Minibinder substitutions against a DUF2141 domain-containing protein from Cytophagales

Target sequence: MSFSNIVILAQTENLSIEIKEINSTSGKIHISIYSLQNKFLSLTDTFRFKAFNPSNSLERISFSVPPGKYAVATYHDLDDDGKMDKNLLGIPKEPYGFSNNFKLKLSAPKFEDCQIEVKENQTHRIEIFLQNY

Starting binder sequence: DNMLSREEVILAMRIIRRRVLRKLERDASPAAKRKLKDEVRDTFGYVLRRVRPGAYPKSRIRAVMERILRAVDAYPQ

Predicted structure:
Amino acid sequence: MSFSNIVILAQTENLSIEIKEINSTSGKIHISIYSLQNKFLSLTDTFRFKAFNPSNSLERISFSVPPGKYAVATYHDLDDDGKMDKNLLGIPKEPYGFSNNFKLKLSAPKFEDCQIEVKENQTHRIEIFLQNY
Amino acid sequence: DNMLSREEVILAMRIIRRRVLRKLERDASPAAKRKLKDEVRDTFGYVLRRVRPGAYPKSRIRAVMERILRAVDAYPQ
């Protein structure tokens, strides 16, 4: 694939993420997309990242990503301190969500639990419901 | 692998929590003691809220406990 073709594909926003059950307009919603080459759930080693102040109980955010396998993690940083507070098991203490609406139990998810596939020439839409601690 | 009931898991968690809190009171640095004890109480509270009716392999419960203990040992003091 030529360099021009790579640039054209990367410019199209082809992954739409709908965050639901936002219960406060305080702070920011953080959305992190991981590829297989990233350290899953790292706050700094992400493939894509966006943060925004929510205005509604539902927000839609779009990304441009190449075809491939990804996992999405989101959390609501209610006090806007830029940190994801976790308990001793690594469970987020603020509202969180994952692709496939993977529900945390007693351990953090693996990439495979949250894996989605983005295919060529398709628009992908996923829903994530925030879960409370 | 032996199976534990919900009630047996709750009892085991409470016993281990008590032992960890006593050890921290005895051995943790003054600077970290309160915060680490609060984190232990919070983490065990999370686990207790998530124990549903059913049977649990003893090995799974041991793994959860060991993960908590490792995090306590690695906690900055």
């Amino acid at each position: 694939m030529s360099f021009s073709n790579i640039v054209i594909l990367a410019q199209t926003e082809n992954l739409s993420i709908e965050i639901k059950e936002i219960n406060s307009t305080s702070g920011k919603i953080h959305i992190s997309i991981y590829s297989l080459q990233n350290k899953f759930l790292s706050l700094t080693d992400t493939f894509r990242f966006k943060a925004f102040n929510p205005s509604n109980s539902l927000e839609r955010i779009s990304f441009s990503v190449p075809p491939g396998k990804y996992a999405v993690a989101t959390y609501h940083d209610l006090d806007d301190d830029g940190k994801m507070d976790k308990n001793l098991l690594g469970i987020p203490k603020e509202p969180y969500g994952f692709s496939n609406n993977f529900k945390l139990k007693l351990s953090a998810p693996k990439f495979e639990d949250c894996q989605i596939e983005v295919k060529e020439n398709q628009t992908h839409r996923i829903e994530i419901f925030l879960q409370n601690y | 692998d032996n199976m534990l009931s919900r009630e047996e898991v709750i009892l085991a968690m409470r016993i281990i929590r008590r032992r960890v809190l006593r050890k921290l009171e005895r051995d943790a640095s003054p600077a970290a003691k309160r915060k680490l004890k609060d984190e232990v109480r919070d983490t065990f509270g999370y686990v207790l809220r998530r124990v549903r009716p059913g049977a649990y392999p003893k090995s799974r419960i041991r793994a959860v406990m060991e993960r908590i203990l490792r995090a306590v040992d690695a906690y900055p003091q």

All structures and effects reported here were computed with a structural model, so they are plausible predictions that no experiment has checked.

1. E39Y was predicted to be very harmful. In the starting design, E39 on the binder's second helix rested against target L88 and formed a salt bridge with target K93. With tyrosine there, the model could not place the binder with confidence. Losing a negative charge near the lysine is a possible cause. The starting design remained the current lead.

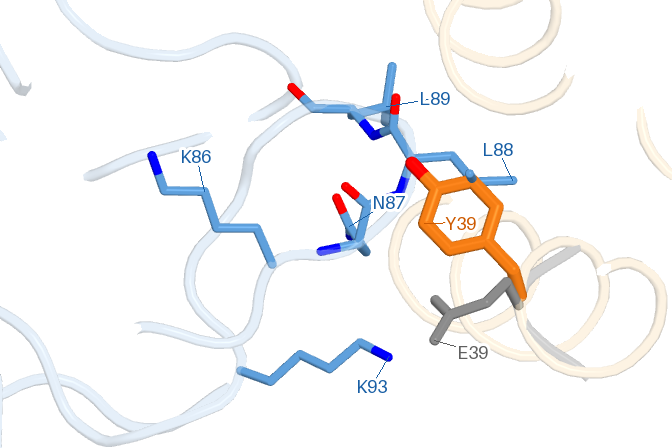
E39Y overlaid on the starting pose near target L88 and K93, with the old side chain in gray, the new one in orange and target residues in blue. Only one of the repeated predictions is pictured each time, with dashes for its possible hydrogen bonds; the text goes by what most predictions agree on, which may be fewer bonds.

2. D27G was predicted to bind better and became the current lead. Neither residue at this loop position made lasting contact with the target, yet the binder shifted. Its M3 backbone gained a hydrogen bond to target K105, E8 a salt bridge to the same lysine, and L4 a contact with target L106. It gave up the E39 salt bridge to target K93, along with the packing of V47 on target L106 and V64 on target L89. Glycine allows backbone angles that other residues resist, so the effect may have come through the loop's shape.

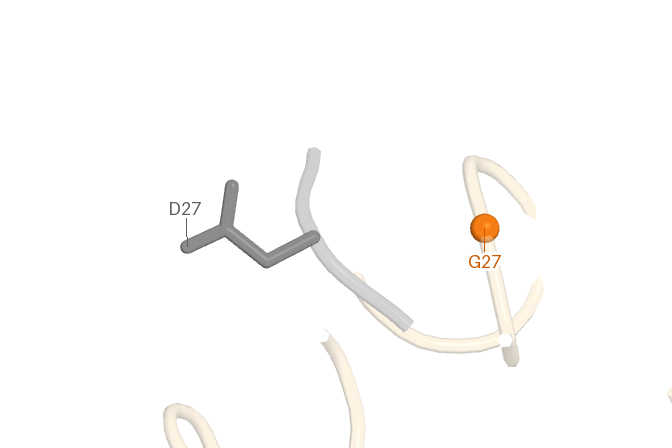
D27G, with the earlier binder overlaid on the mutant's pose and no target residue in range.

3. The predicted effect of Y46A was strongly negative. Y46, on the second helix, had lain against target L89, I91 and Y133 and hydrogen-bonded to the backbone of target K105. Alanine reached only Y133. The binder moved, and M3, L4 and E8 lost their hold on target K105 and L106. Binder E39 regained its salt bridge and R50 found target I91 and Y96, but these did not compensate. A methyl group probably cannot span the surface that the ring covered.

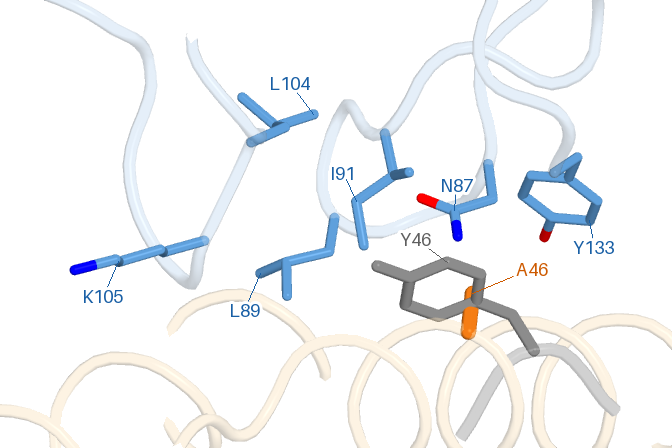
Y46A among target L89, I91, K105 and Y133.

4. E39A made the binder far less likely to bind, by the model, which found no reliable placement for it. In the current lead, the only steady contact of E39 was with target L88, which hardly explains so large an effect. Since both a large and a small neutral residue had fared badly, the negative charge may have mattered even without a persistent salt bridge.

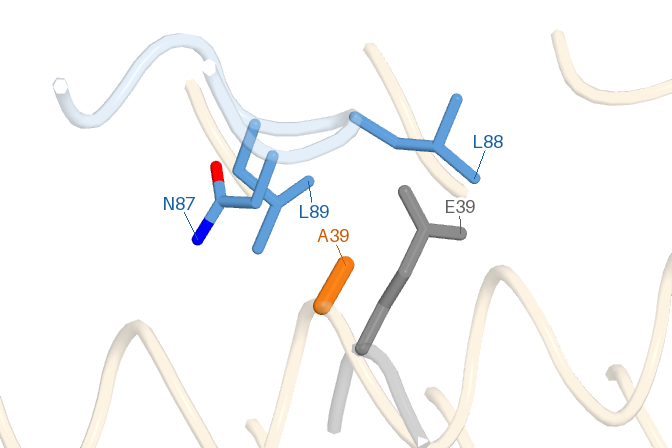
E39A beside target N87, L88 and L89.

5. L11Y was predicted to be harmless, with no real gain, and was not kept. L11 on the first helix had packed against target L106, whereas tyrosine only grazed it. This particular hydrophobic contact could apparently be loosened at little cost.

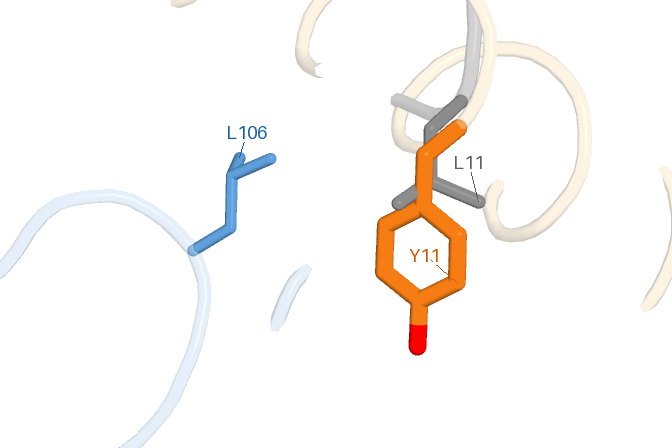
L11Y next to target L106.

6. Y46R was predicted to bind much worse. Arginine abandoned the tyrosine's contacts with target L89, I91 and K105, instead lying along target K93 and Y133 and hydrogen-bonding to their backbones. Binder D42 lost its interactions with those same two residues, while R50 gained a contact with Y133. Taken with the alanine mutant, this suggests that position 46 needed a broad, largely nonpolar side chain, and that length alone was not enough.

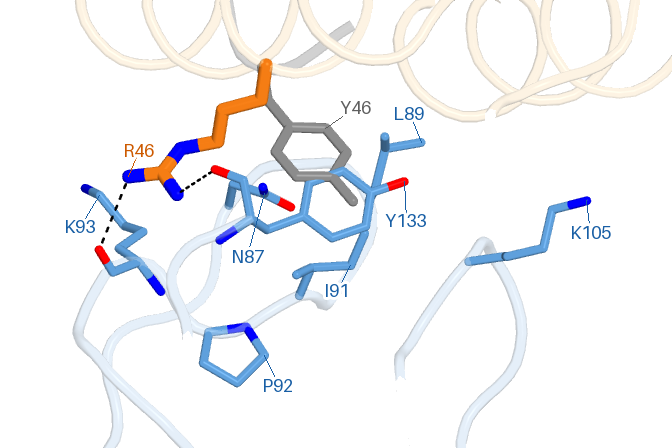
Y46R with target L89, I91, K93, K105 and Y133.

7. D1E had a neutral predicted effect, leaving the current lead in place. At the binder's N-terminus, aspartate had only brushed target K103 and K105, and glutamate brushed K103 alone. The substitution preserved the charge and created no firm contact.

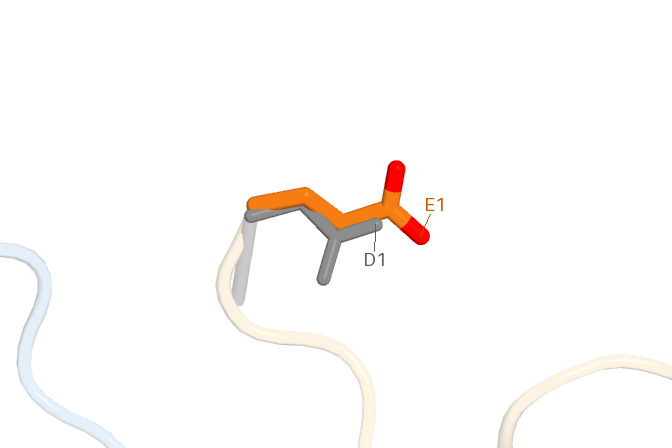
D1E, with no target residue near enough to show.

8. E39D was predicted to be harmless and was not carried forward. Aspartate lay against target L88 as glutamate had, despite being one carbon shorter. Of the three replacements tried here, only this acidic one was tolerated. That points to charge rather than exact length, perhaps through a longer-range attraction to target K93.

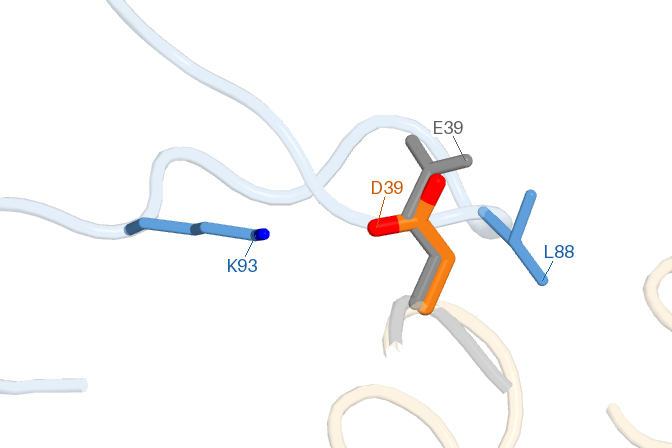
E39D near target L88 and K93.

9. With D42E, predicted binding stayed about level, and the current lead was retained. D42 on the second helix had made a salt bridge with target K93, and had both packed against and hydrogen-bonded to target Y133. Glutamate kept both interactions with Y133 but rested against K93 without the salt bridge. A nearby negative charge may have sufficed without exact pairing.

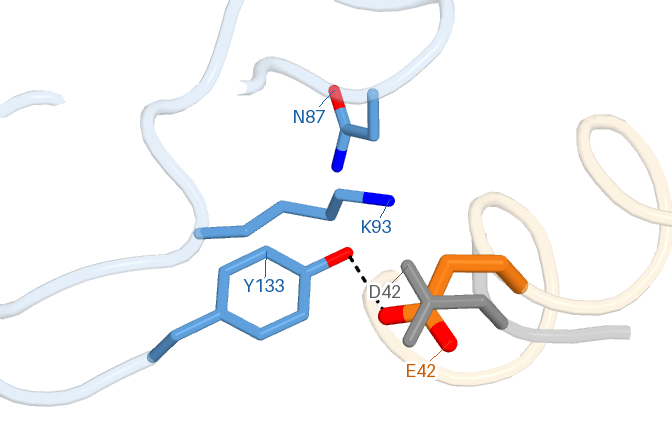
D42E with target N87, K93 and Y133.

10. N2Y was neither helpful nor harmful in the prediction and was set aside. Asparagine in the binder's N-terminal loop had made glancing contact with target L104, K105 and Q131. Tyrosine packed against K105, as aromatic rings often do along a lysine's carbon chain, but that contact brought no evident benefit.

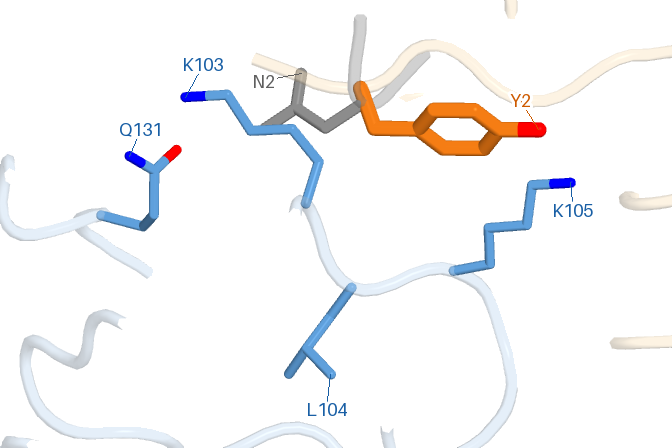
N2Y near target K103, L104, K105 and Q131.

11. E8T left the binder about as likely to bind, by the model, and was not adopted. E8 on the first helix had formed a salt bridge with target K105 and touched target L106. Threonine kept only the L106 contact, and binder L4 lost its own contact with that leucine. The salt bridge therefore seemed dispensable, possibly because water competes well for such charged groups.

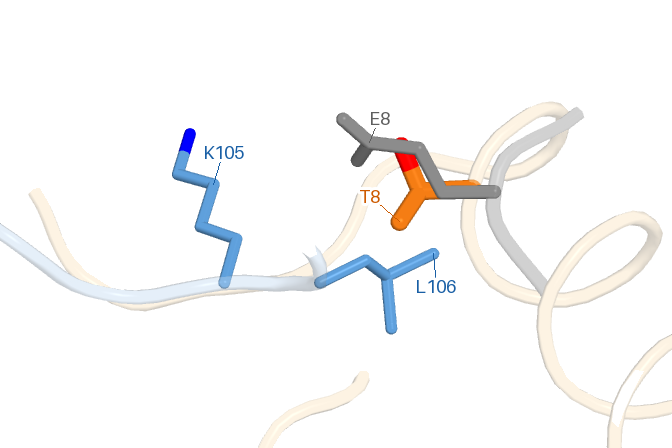
E8T beside target K105 and L106.

12. D42W was predicted to be harmful. Tryptophan packed against target K93 and Y133 and hydrogen-bonded to Y133, including through its own backbone, but it could not form the aspartate's salt bridge with K93. Glutamate had also lost that bridge without penalty, so the likelier causes were the complete removal of the charge or the bulk of the rings.

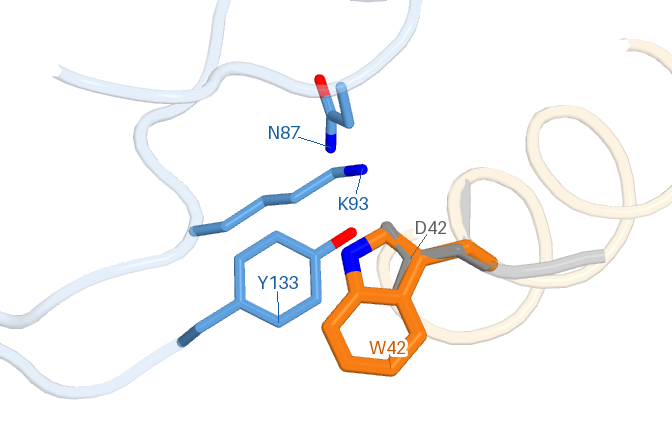
D42W with target N87, K93 and Y133.

13. V72I made no appreciable difference to predicted binding and was not kept. Neither valine nor isoleucine at this third-helix position held a contact with the target, so the extra methyl group had no evident role at the interface.

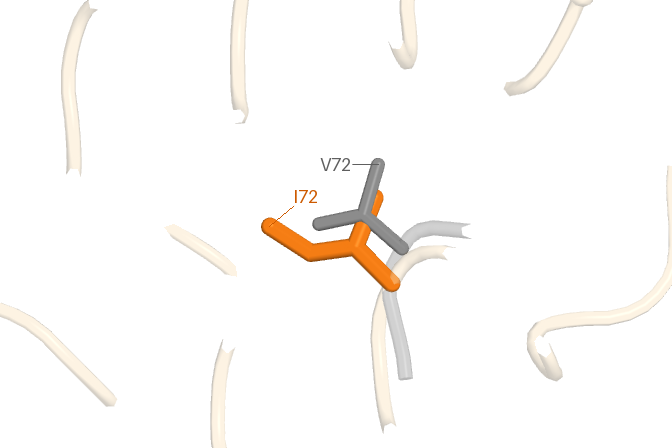
V72I, with no target residue in range.

14. R19M was predicted to be harmless, and the current lead stood. From the first helix, R19 had donated a hydrogen bond to the backbone of target L88. Methionine has no side-chain donor and made only slight contact with that leucine. The hydrogen bond appeared to contribute little by itself.

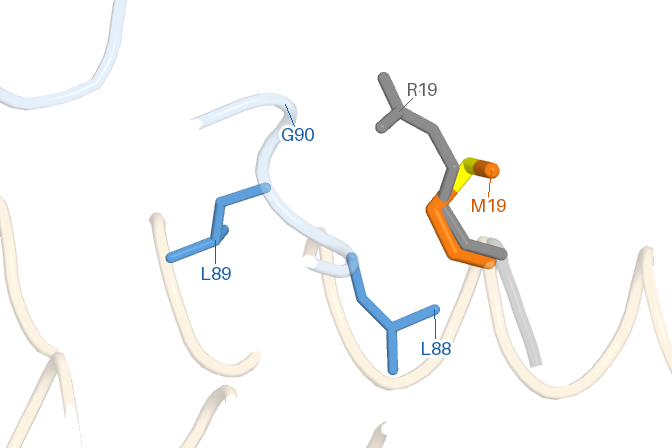
R19M alongside target L88, L89 and G90.

15. The predicted effect of R49K was neutral, so arginine stayed. R49 on the second helix had only skimmed target Y133, while lysine hydrogen-bonded to that residue's backbone. The new bond gave no clear advantage. Both side chains placed a flexible positive charge near the end of the target chain.

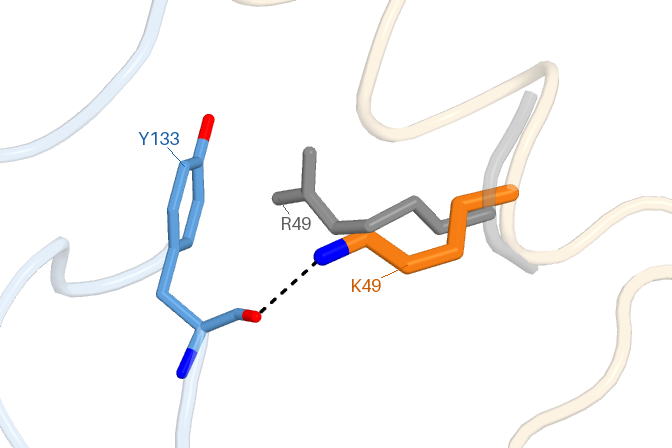
R49K next to target Y133.

16. R49Q was predicted to bind worse. Glutamine lost even the arginine's light contact with target Y133, and the binder settled differently. M3, L4 and E8 let go of target K105 and L106, while binder Y46 and Y56 packed against K105 and E39 paired with target K93. Because lysine had been tolerated, the positive charge may have helped hold the pose, perhaps by attracting the terminal carboxylate of target Y133.

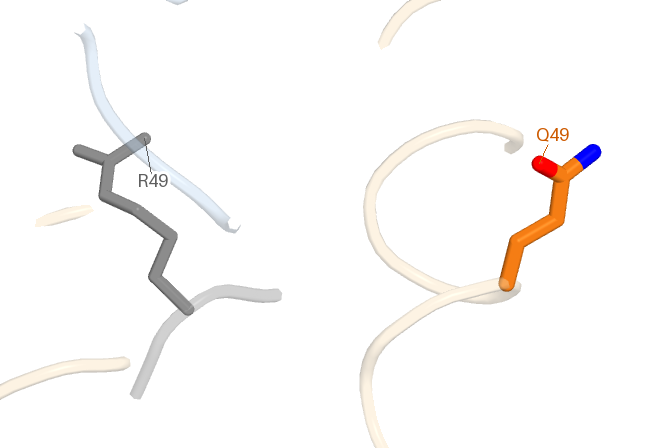
R49Q, with the earlier binder overlaid on the mutant's pose and no target residue in range.

17. P53S lowered the modelled likelihood of binding. This loop position had no stable target contact with either residue, but the binder shifted and again lost the contacts of M3, L4 and E8 with target K105 and L106. On the third helix, V64 came to rest against target L89 and L106, and R67 against L89. Local contacts do not explain the result, though proline's rigidity may have helped orient the helices.

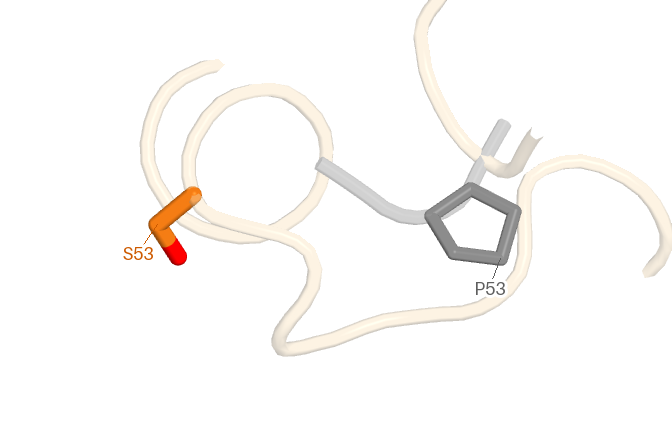
P53S, with the earlier binder overlaid on the mutant's pose and no target residue in range.

18. L4Y was predicted to be helpful and became the current lead. Leucine in the N-terminal loop had packed against target K105 and L106. Tyrosine preserved both contacts and added a hydrogen bond to the K105 backbone. This pairing of a nonpolar ring with a polar anchor probably outweighed two losses elsewhere, the packing of binder A12 on target L106 and of binder Y46 on target L89.

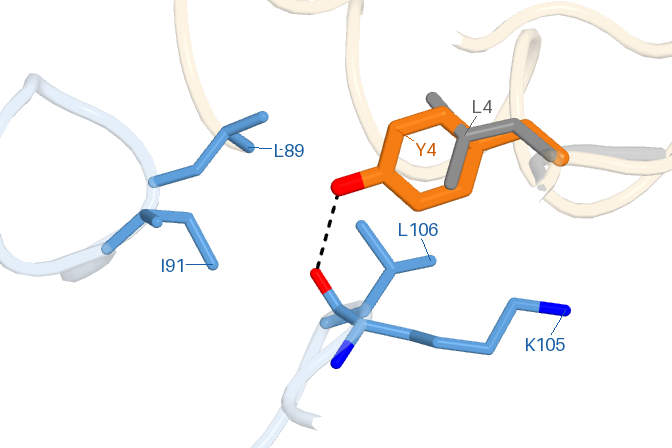
L4Y among target L89, I91, K105 and L106.

19. R49W had a negative predicted effect and was dropped. Tryptophan packed against target Y133, which arginine had only grazed, but the neighboring binder residue R50 lost its hydrogen bond to the backbone of target N132. Like glutamine, tryptophan removed the positive charge, and closer packing apparently could not replace it.

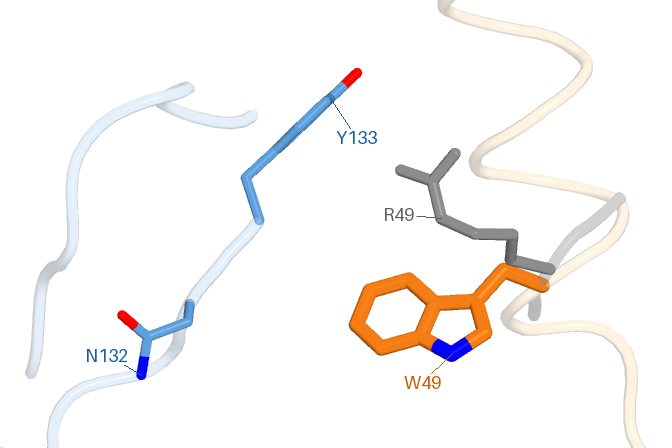
R49W near target N132 and Y133.

The best design overall was L4Y/D27G, which had a confidently modelled interface and was predicted to bind far better than the starting design.

Final binder sequence: DNMYSREEVILAMRIIRRRVLRKLERGASPAAKRKLKDEVRDTFGYVLRRVRPGAYPKSRIRAVMERILRAVDAYPQ

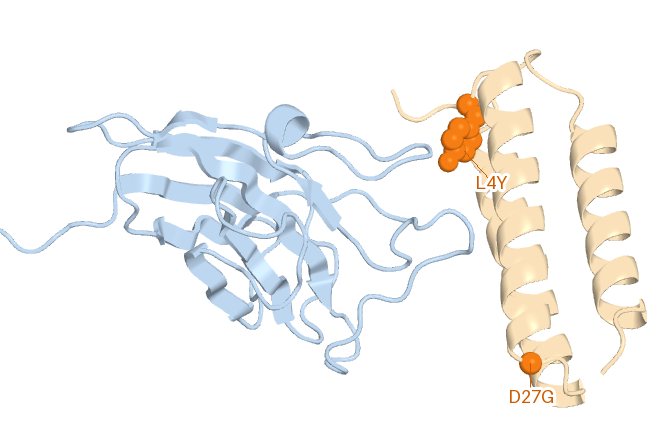
The final complex, with the target in pale blue, the binder in pale orange and the side chains changed from the start as orange spheres.

Against this target, the predictions favor nonpolar cover for the loop residues L88, L89, I91 and L106. In the final design, binder L11, A12, I15 and I16 lay against the three leucines, V40 and T43 added cover around target L88, and T43 hydrogen-bonded to its backbone. Most of these positions were not varied. The clearest preferences were for tyrosine at binder position 46, against target I91 and Y133, and at position 4, where it combined packing on target K105 and L106 with a hydrogen bond to the target backbone.

Around that core, the predictions favor acidic residues at binder positions 39 and 42, near target K93, and arginine or lysine at 49, near target Y133. Away from the contacts, they favor glycine at 27 and proline at 53, probably for their influence on the pose. Positions 1, 2, 8, 11, 19 and 72 each tolerated the one substitution tried. The changes to avoid, by the model, are shrinking Y46 or making it charged, removing the charge at 39, 42 or 49 even in exchange for more packing, and loosening the loop at P53.